Scientist: The target is a DUF3861 domain-containing protein from Rheinheimera sp.

Target sequence: MQHHYRVQLQKLDDSAAVLQFDCQNHDDIFAILARSQGKLKLTETEHQALIVGLKLFSEVMMQHRKEELFKEFQPHFKQFIGHLKRTVRGSGPEVSE

Starting antibody Fv, numbered sequentially along each chain: VH: QVQLRESGPGLVKPSQTLSLTCTVSGDSITNKKYGWNWIRQRPGRGLEWIGYINSLRITNYNPSLRSRIAISLETAKNQLSLRLSSVSAADTAIYYCARTRGHLISKQVYLAIDFWGQGTLVTVSS VL: DIQMTQSPSSLSASVGDRVTITCRASHNISSSLNWYQQKPGKAPKLLIYAADNLQSGVPSRFSGSGSRTDFTLTISSLQPEDFAAYYCQQGLIFPWTFGQGTRLEIK

A model of the two together, with the target as the first chain:
């Protein structure tokens, strides 16, 4: 199932620097934020930036994974995501996220 | 003191491209504080936002017109432009260029259109 | 798109009257609401930004209030030069959208 998002990036100063675009993602990013809240030893804003950034990046990379820009990085990204999931699941001796 | 002045043909035939220029004086269109808009007012109707471009040339267009719009900056002449393709009588309007700035208030940024040009009437007629 | 609905569509009032115009957004726009005045044959002019902030050079008889979805423009003592059309506009999400306008006429 594809989830549809609108992303707005606004610079927090007196400028009129704003970007708005629509995108799709395989995941419900808000559900991921809720499941991972408080589990990464990050501030709330760091956590939000990490999860949103990862999901936006990975959706683009997945659609272009054979292209030169992404192909050598993909194994490293997969490894990082594995570590992240284990940390979110509590990182117990037997099970981790 | 900033001033904005629209210019272009007042009459355009159906199916042609409407081309307008906005000349900015008293400030630079490359000033990162500002963004630039085109807005129109059709006869007997209110205001309709056409689109926006910032100093980095990032654009946002009204979805109702997006397939027909191009907004650009000509920095050497301190001008912005509007091209609207495949016009019809429904595109007859007064066209305004306008400046946007941001206001940082309590860690939130609010955008407002703080200066408008005088407007130019464009009639689309056979 | 965020729809902006103004009330009333037109209004007759006398010099010295207190005038109130309302604007309702179809979605929560926080305080991202601007008010403009347009005199006949002229370009719009910014009056109020961010719901309740008076633009430089605008008389203090103009004020704004509201947040989220319900907003109000007030003229505390109407002057002859205030007879114009008034528009609200949301500036949160593209496309930016305007209310249909309120025409203020002299009685």
């Amino acid at each position: 199932m594809q989830h549809h998002y609108r992303v707005q990036l606004q610079k927090l100063d007196d400028s009129a620097a704003v970007l708005q675009f629509d995108c799709q993602n395989h995941d419900d990013i808000f559900a991921i934020l809720a499941r991972s809240q408080g589990k990464l030893k990050l501030t709330e804003t760091e956590h939000q930036a990490l999860i949103v950034g990862l999901k936006l990046f990975s959706e683009v990379m997945m659609q272009h994974r054979k292209e030169e820009l992404f192909k050598e990085f993909q194994p490293h990204f997969k490894q990082f995501i594995g570590h992240l999931k284990r940390t979110v699941r509590g990182s117990g001796p037997e099970v981790s996220e | 003191q900033v001033q904005l002045r629209e210019s272009g043909p007042g009459l355009v035939k159906p199916s042609q491209t409407l081309s307008l220029t906005c000349t900015v004086s008293g400030d630079s269109i490359t000033n990162k504080k500002y963004g630039w808009n085109w807005i129109r007012q059709r006869p007997g109707r209110g205001l309709e936002w056409i689109g926006y471009i910032n100093s980095l040339r990032i654009t946002n267009y009204n979805p109702s017109l997006r397939s027909r719009i191009a907004i650009s900056l000509e920095t050497a002449k301190n001008q912005l432009s509007l091209r609207l393709s495949s016009v019809s009588a429904a595109d007859t309007a007064i066209y305004y260029c306008a400046r946007t700035r941001g206001h940082l208030i309590s860690k939130q940024v609010y955008l407002a259109i703080d200066f408008w040009g005088q407007g130019t009437l464009v009639t689309v007629s056979s | 798109d965020i729809q902006m609905t103004q009330s009333p569509s037109s209004l007759s009032a006398s010099v010295g009257d207190r005038v109130t115009i309302t604007c309702r957004a179809s979605h929560n726009i926080s305080s991202s609401l601007n008010w403009y005045q347009q005199k006949p044959g002229k370009a719009p002019k910014l009056l109020i930004y961010a719901a309740d902030n008076l633009q430089s050079g605008v008389p203090s008889r103009f004020s704004g209030s509201g947040s989220r979805t319900d907003f109000t423009l007030t003229i505390s003592s109407l002057q002859p030069e205030d007879f114009a059309a008034y528009y609200c506009q949301q500036g949160l999400i593209f496309p930016w959208t305007f209310g249909q306008g309120t025409r203020l006429e002299i009685k």

Colleague: Every structure and outcome here comes from a computational prediction, not a laboratory measurement.

Scientist: Is VH N60H better, worse or the same as the starting design?

Colleague: About the same in the prediction, so the start remains the incumbent. In CDR-H2, Asn60 only grazes the target's Val18 and Gln20, whereas the larger histidine rests against Leu19 and Gln20. VH Leu104 also gains a backbone hydrogen bond to target Asp14, but these additions bring no clear benefit.

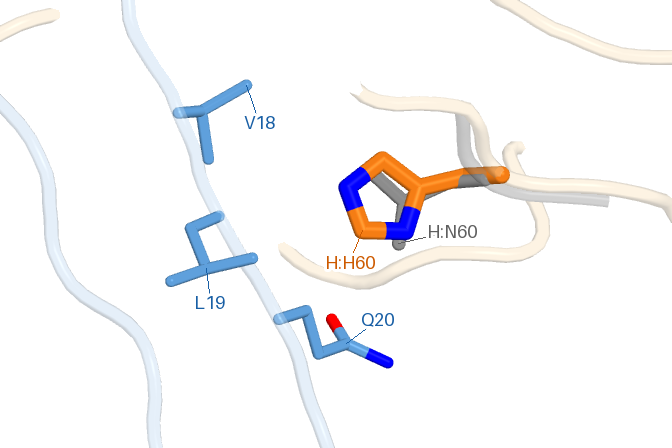
VH N60H beside target Val18, Leu19 and Gln20, with the old side chain gray, the new one orange and target residues blue. Throughout, dashed lines are the polar contacts of just the one model drawn; a bond that most other predictions lack is treated as absent in the text.

Scientist: After VH K32D+H103R+V109T, how well does it bind?

Colleague: Probably better, and this becomes the incumbent. In CDR-H3, Thr109 keeps valine's backbone hydrogen bond and packing with target Gln10. It loses the packing on Leu12 but adds hydrogen bonds to the backbone of Lys11 and Asp13, which suggests its hydroxyl suits this target loop. VH Leu104 gains the bond to Asp14, while Asp32 in CDR-H1 and Arg103 in CDR-H3 make only faint contact. No single replacement can take the credit.

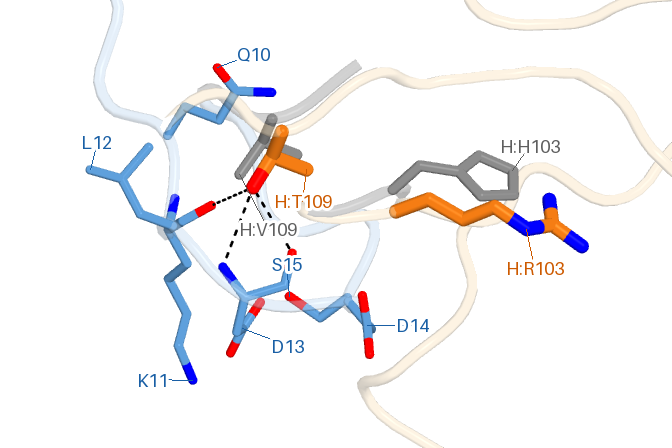
VH V109T and H103R with the target stretch from Gln10 to Ser15.

Scientist: With VH N60G+T109W and VL L92N, does binding drop?

Colleague: Yes, it is predicted to drop sharply, with no dependable pose. Tryptophan is bulky and lacks the hydroxyl of VH Thr109, so it may disrupt the bonds to the target loop. But VH Asn60 also loses its side chain near target Gln20, and VL Leu92, whose backbone bonds to target Gln8, turns polar. The blame cannot be divided.

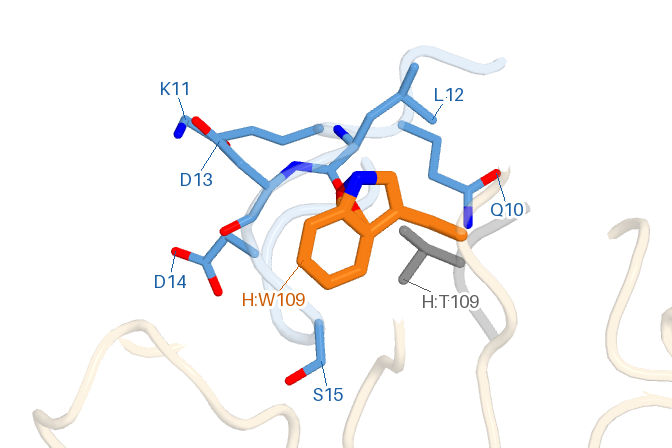
VH T109W with target residues Gln10 through Ser15.

Scientist: Does it bind better with VH Y34H+I58L?

Colleague: No, the computed result is about level, and the incumbent stays. At VH 34, either ring just brushes target Ala16. In CDR-H2, Ile58 lightly touches target Val18 and Leu19, and leucine reaches only Leu19. VH Lys33 picks up packing on target Ser15. These look like conservative changes at marginal contacts.

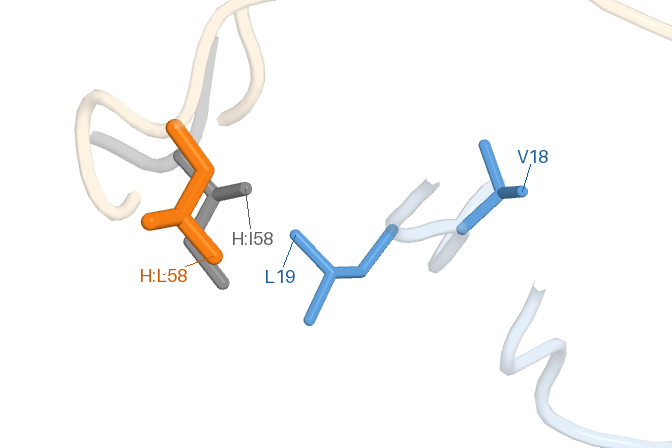
VH I58L next to target Val18 and Leu19.

Scientist: Is it correct that VH R101Y+G102L+L104Y outperforms the incumbent?

Colleague: No, it is expected to do far worse, and its position on the target is uncertain. All three sit in CDR-H3. Arg101 and Gly102 lie lightly along the target loop around Asp14 and Ala16, while Leu104 packs on Leu12 and Asp13 and bonds to Asp14. Added bulk may crowd that loop, and a positive charge near its aspartates is lost.

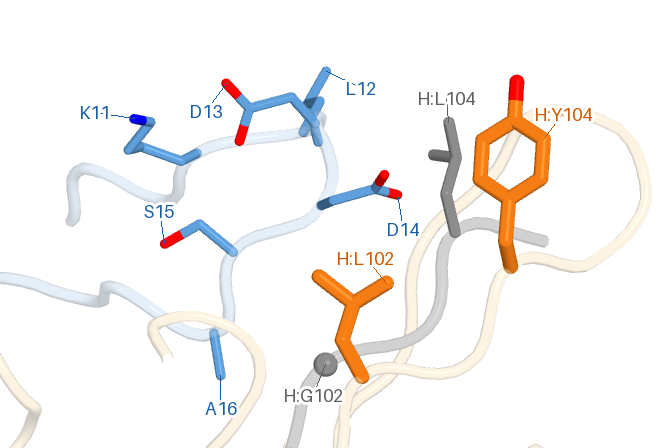
VH G102L and L104Y with target Lys11 through Ala16.

Scientist: Should I worry about VH N60W with VL F94S?

Colleague: Yes, predicted binding is much poorer, without a reliable pose. In CDR-L3, Phe94 lies against target Val18 and Gln20, and its backbone bonds to Gln20. Serine cannot supply that nonpolar surface. A tryptophan at VH 60, also beside Gln20, could contribute too.

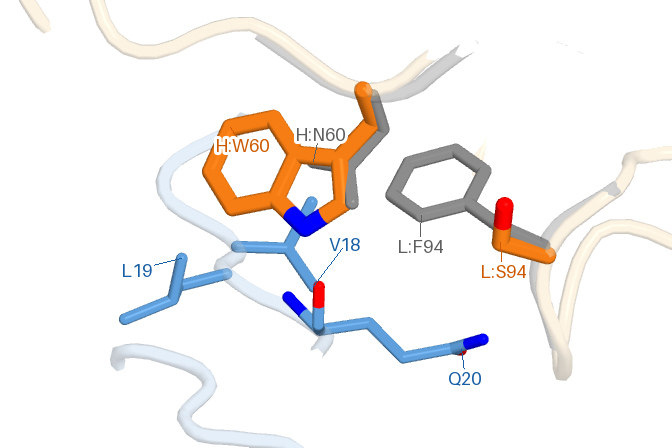
VL F94S and VH N60W, overlaid on the earlier design's pose, near target Val18, Leu19 and Gln20.

Scientist: How does VH G102L alone compare with the incumbent?

Colleague: It is predicted to be far worse, with no trustworthy placement. Gly102 skims the target from Asp13 to Ala16, so I infer that a side chain has no room, or that CDR-H3 needs a backbone shape that favors glycine. This replacement could by itself account for the earlier loss with VH R101Y+G102L+L104Y.

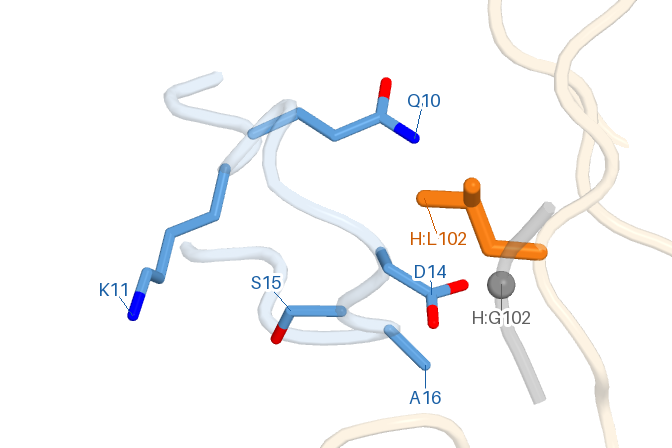
VH G102L among target Gln10, Lys11, Asp14, Ser15 and Ala16.

Scientist: What happens to binding after VH N60H with VL F94Y?

Colleague: It probably weakens greatly, and no convincing pose emerges. VH N60H was neutral in the starting design, so suspicion falls on VL F94Y, although the background differs. Tyrosine keeps the ring, but its hydroxyl may not fit where phenylalanine meets target Val18 and Gln20.

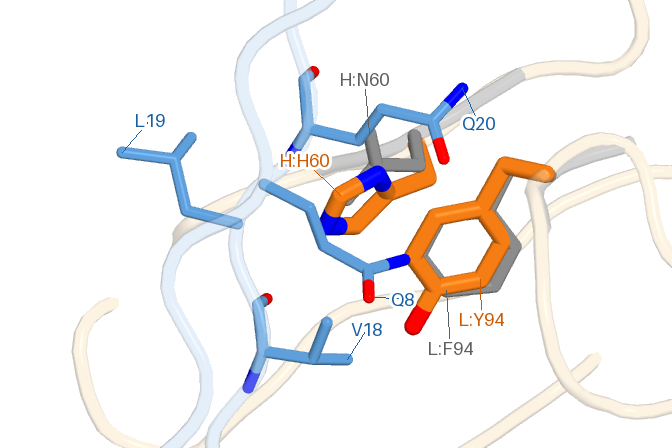
VL F94Y and VH N60H, overlaid on the earlier design's pose, with target Gln8, Val18, Leu19 and Gln20.

Scientist: Judge VH L56Y: does binding drop?

Colleague: No, it climbs in the prediction, giving a new incumbent. Leu56 in CDR-H2 has no lasting contact with the target, while tyrosine hydrogen bonds to the target's Lys11. This replacement comes alone, so it earns the credit, probably because the longer side chain brings a hydroxyl within reach of the lysine.

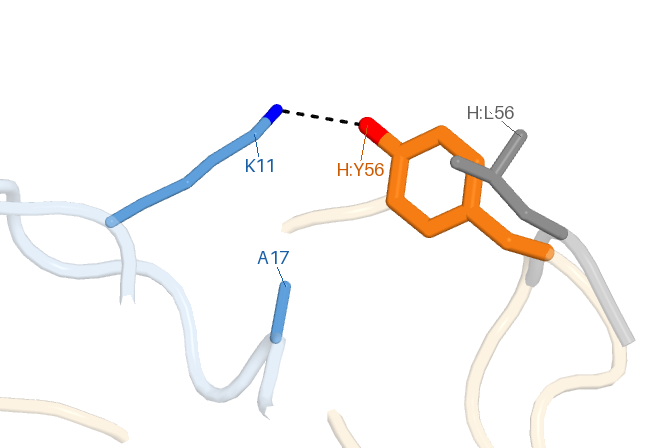
VH L56Y with target Lys11 and Ala17.

Scientist: Is binding better with VH Y34F+Y52K?

Colleague: No, it is modelled as worse, and the pose is in doubt. Tyr52 in CDR-H2 hydrogen bonds to the backbone of target Ala16 and Val18, which a flexible, charged lysine is unlikely to reproduce. VH Tyr34 only grazes Ala16, so Y52K is the likelier cause, though it is not isolated.

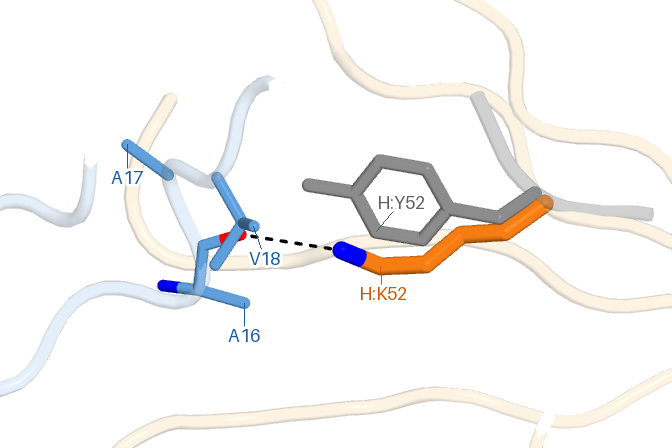
VH Y52K beside target Ala16, Ala17 and Val18.

Scientist: Would you say VH K33Q+G102L+T109E beats the incumbent?

Colleague: No, it falls far short in the prediction, with no credible pose. In the incumbent, VH Lys33 and Gly102 bond backbone to backbone with target Ala16 and Asp14, respectively. G102L is already damaging alone. Glutamate at VH 109 also removes the hydroxyl and puts negative charge near target Asp13, but its own effect is hidden.

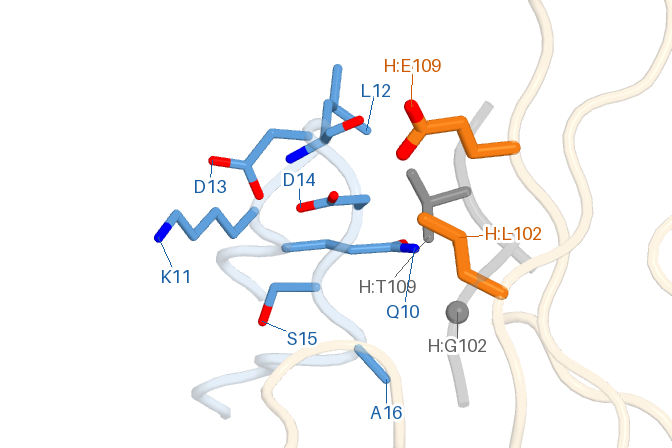
VH T109E and G102L along target Gln10 through Ala16.

Scientist: Is VH G102S with VL I93V+F94N a cause for concern?

Colleague: Yes, binding is predicted to worsen greatly, and the placement is unreliable. Even serine may be too much at VH 102. In CDR-L3, valine shortens Ile93, which packs on target Arg6, and asparagine removes the Phe94 ring from Val18 and Gln20. Any of these could matter.

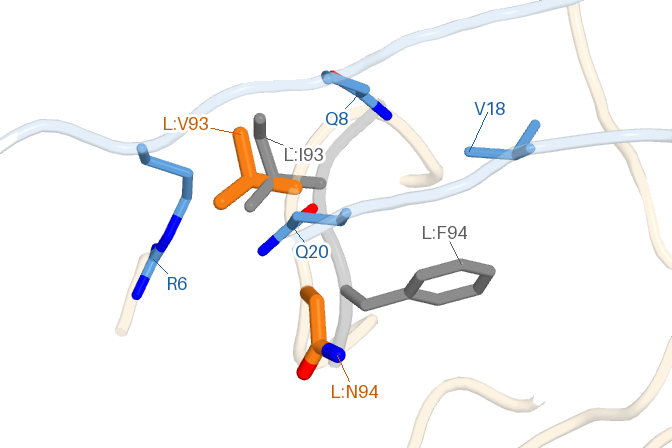
VL F94N and I93V with target Arg6, Gln8, Val18 and Gln20.

Scientist: Is VH N60D+L104N better, worse or the same?

Colleague: Better, as computed, and it becomes the incumbent. VH Asp32 gains a bond between its backbone and that of target Ala16, but otherwise contacts thin out. Asp60 loses the bond that Asn60 has by now formed to the target's Gln20 backbone. Asn104 merely brushes Asp13, giving up leucine's packing and its bond to Asp14. VH Thr100 stops packing on Ala16, and Gly102 and Thr109 lose their bonds to Asp14 and Lys11. The contacts don't explain this gain.

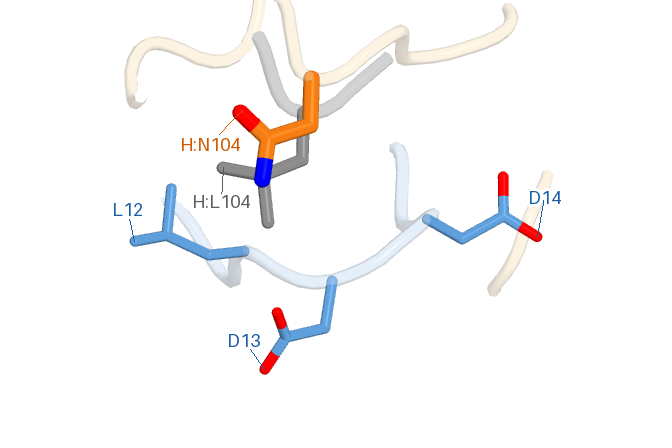
VH L104N near target Leu12, Asp13 and Asp14.

Scientist: How well does it bind after VH G35A+A112S?

Colleague: Probably better again, so both replacements join the incumbent. Position 35 in CDR-H1 lightly touches target Ala16 before and after, and position 112 in CDR-H3 makes no consistent target contact either way. These small additions might steady the antibody's loops, but the contacts offer no explanation.

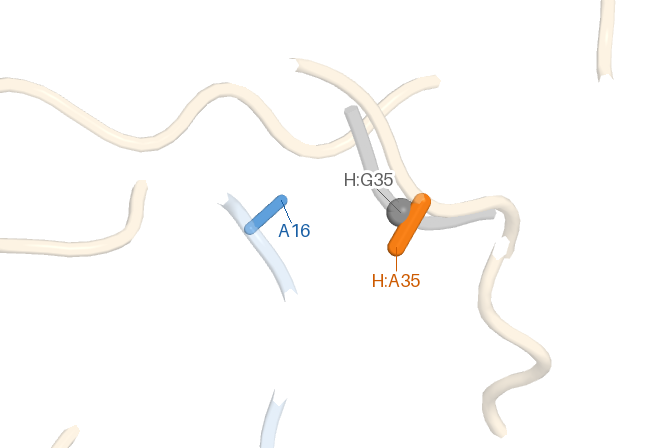
VH G35A beside target Ala16.

Scientist: Does binding fall with VH A35Y+N54I?

Colleague: Yes, steeply in the prediction, leaving no dependable pose. Tyrosine may overfill the space near target Ala16 that accommodates glycine or alanine. In CDR-H2, Asn54 sits against target Ala17, and branched, nonpolar isoleucine could upset that fit. The two effects cannot be separated.

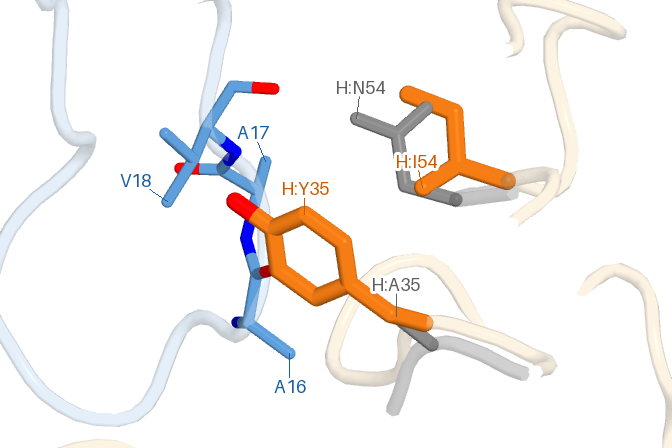
VH N54I and A35Y, overlaid on the earlier design's pose, with target Ala16, Ala17 and Val18.

Scientist: Does VL I93L improve binding?

Colleague: No, it is expected to be about the same, and the incumbent stays. Ile93 now only skims target Arg6, Gln8 and Gln20, and leucine keeps the latter two contacts. So light a contact apparently tolerates either shape.

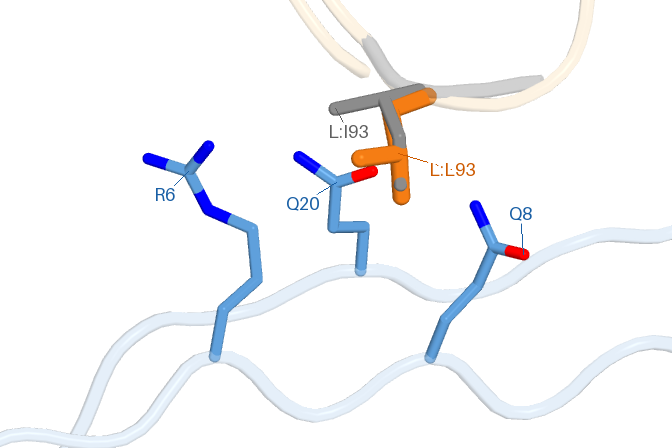
VL I93L with target Arg6, Gln8 and Gln20.

Scientist: Is it fair to say VH R57G+Q108D outperforms the incumbent?

Colleague: No, it is predicted to underperform badly, with an uncertain pose. Neither Arg57 in CDR-H2 nor Gln108 in CDR-H3 steadily touches the target, so direct contacts give no reason. A looser loop or a more negative charge facing the target's aspartates might be responsible.

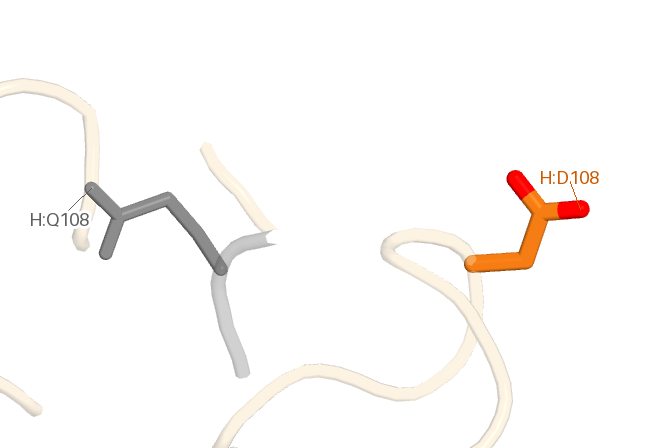
VH Q108D, overlaid on the earlier design's pose, with no target residue close enough to draw.

Scientist: Which design is best overall?

Colleague: The one carrying VH K32D+G35A+L56Y+N60D+H103R+L104N+V109T+A112S, with VL unchanged. It is predicted to bind far better than the start, though confidence in its interface is moderate.

Final sequence: VH: QVQLRESGPGLVKPSQTLSLTCTVSGDSITNDKYAWNWIRQRPGRGLEWIGYINSYRITDYNPSLRSRIAISLETAKNQLSLRLSSVSAADTAIYYCARTRGRNISKQTYLSIDFWGQGTLVTVSS VL: DIQMTQSPSSLSASVGDRVTITCRASHNISSSLNWYQQKPGKAPKLLIYAADNLQSGVPSRFSGSGSRTDFTLTISSLQPEDFAAYYCQQGLIFPWTFGQGTRLEIK

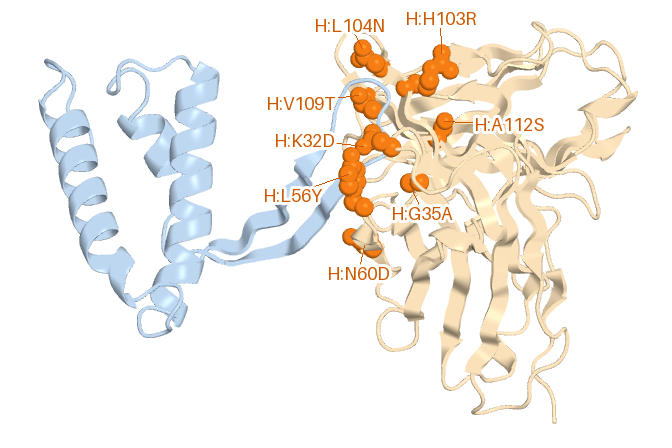
The whole final complex, with the target pale blue, the binder pale orange and side chains that differ from the start as orange spheres.

Scientist: So what does this target want from a binder?

Colleague: The predictions favor polar partners for its Lys11 to Ala17 loop. In the final model, VH Asp32 forms a salt bridge with target Lys11 and bonds to Ser15 and Ala16. VH Tyr56, the one individually isolated gain, bonds to Lys11 and packs on Ala17. VH Thr109 bonds to target Gln10 and Asp13, Asn104 makes a backbone bond to Asp14, and Tyr52 holds the backbone of Ala16 and Val18.

Close packing completes the site: VH Leu111 on target Ala16, VH Asn54 on Ala17, VH Ile58 on Leu19, and VL Phe94 on Val18 and Gln20. The backbones of VL Leu92 and Phe94 also bond to target Gln8 and Gln20.

The predictions favor keeping glycine at VH 102, where leucine alone is very costly. With less certainty, since the replacements come in groups, they favor a small residue at VH 35, tyrosine at VH 52, threonine at VH 109 and phenylalanine at VL 94. Avoid crowding the target loop, and don't assume that residues outside the contact surface are free to change.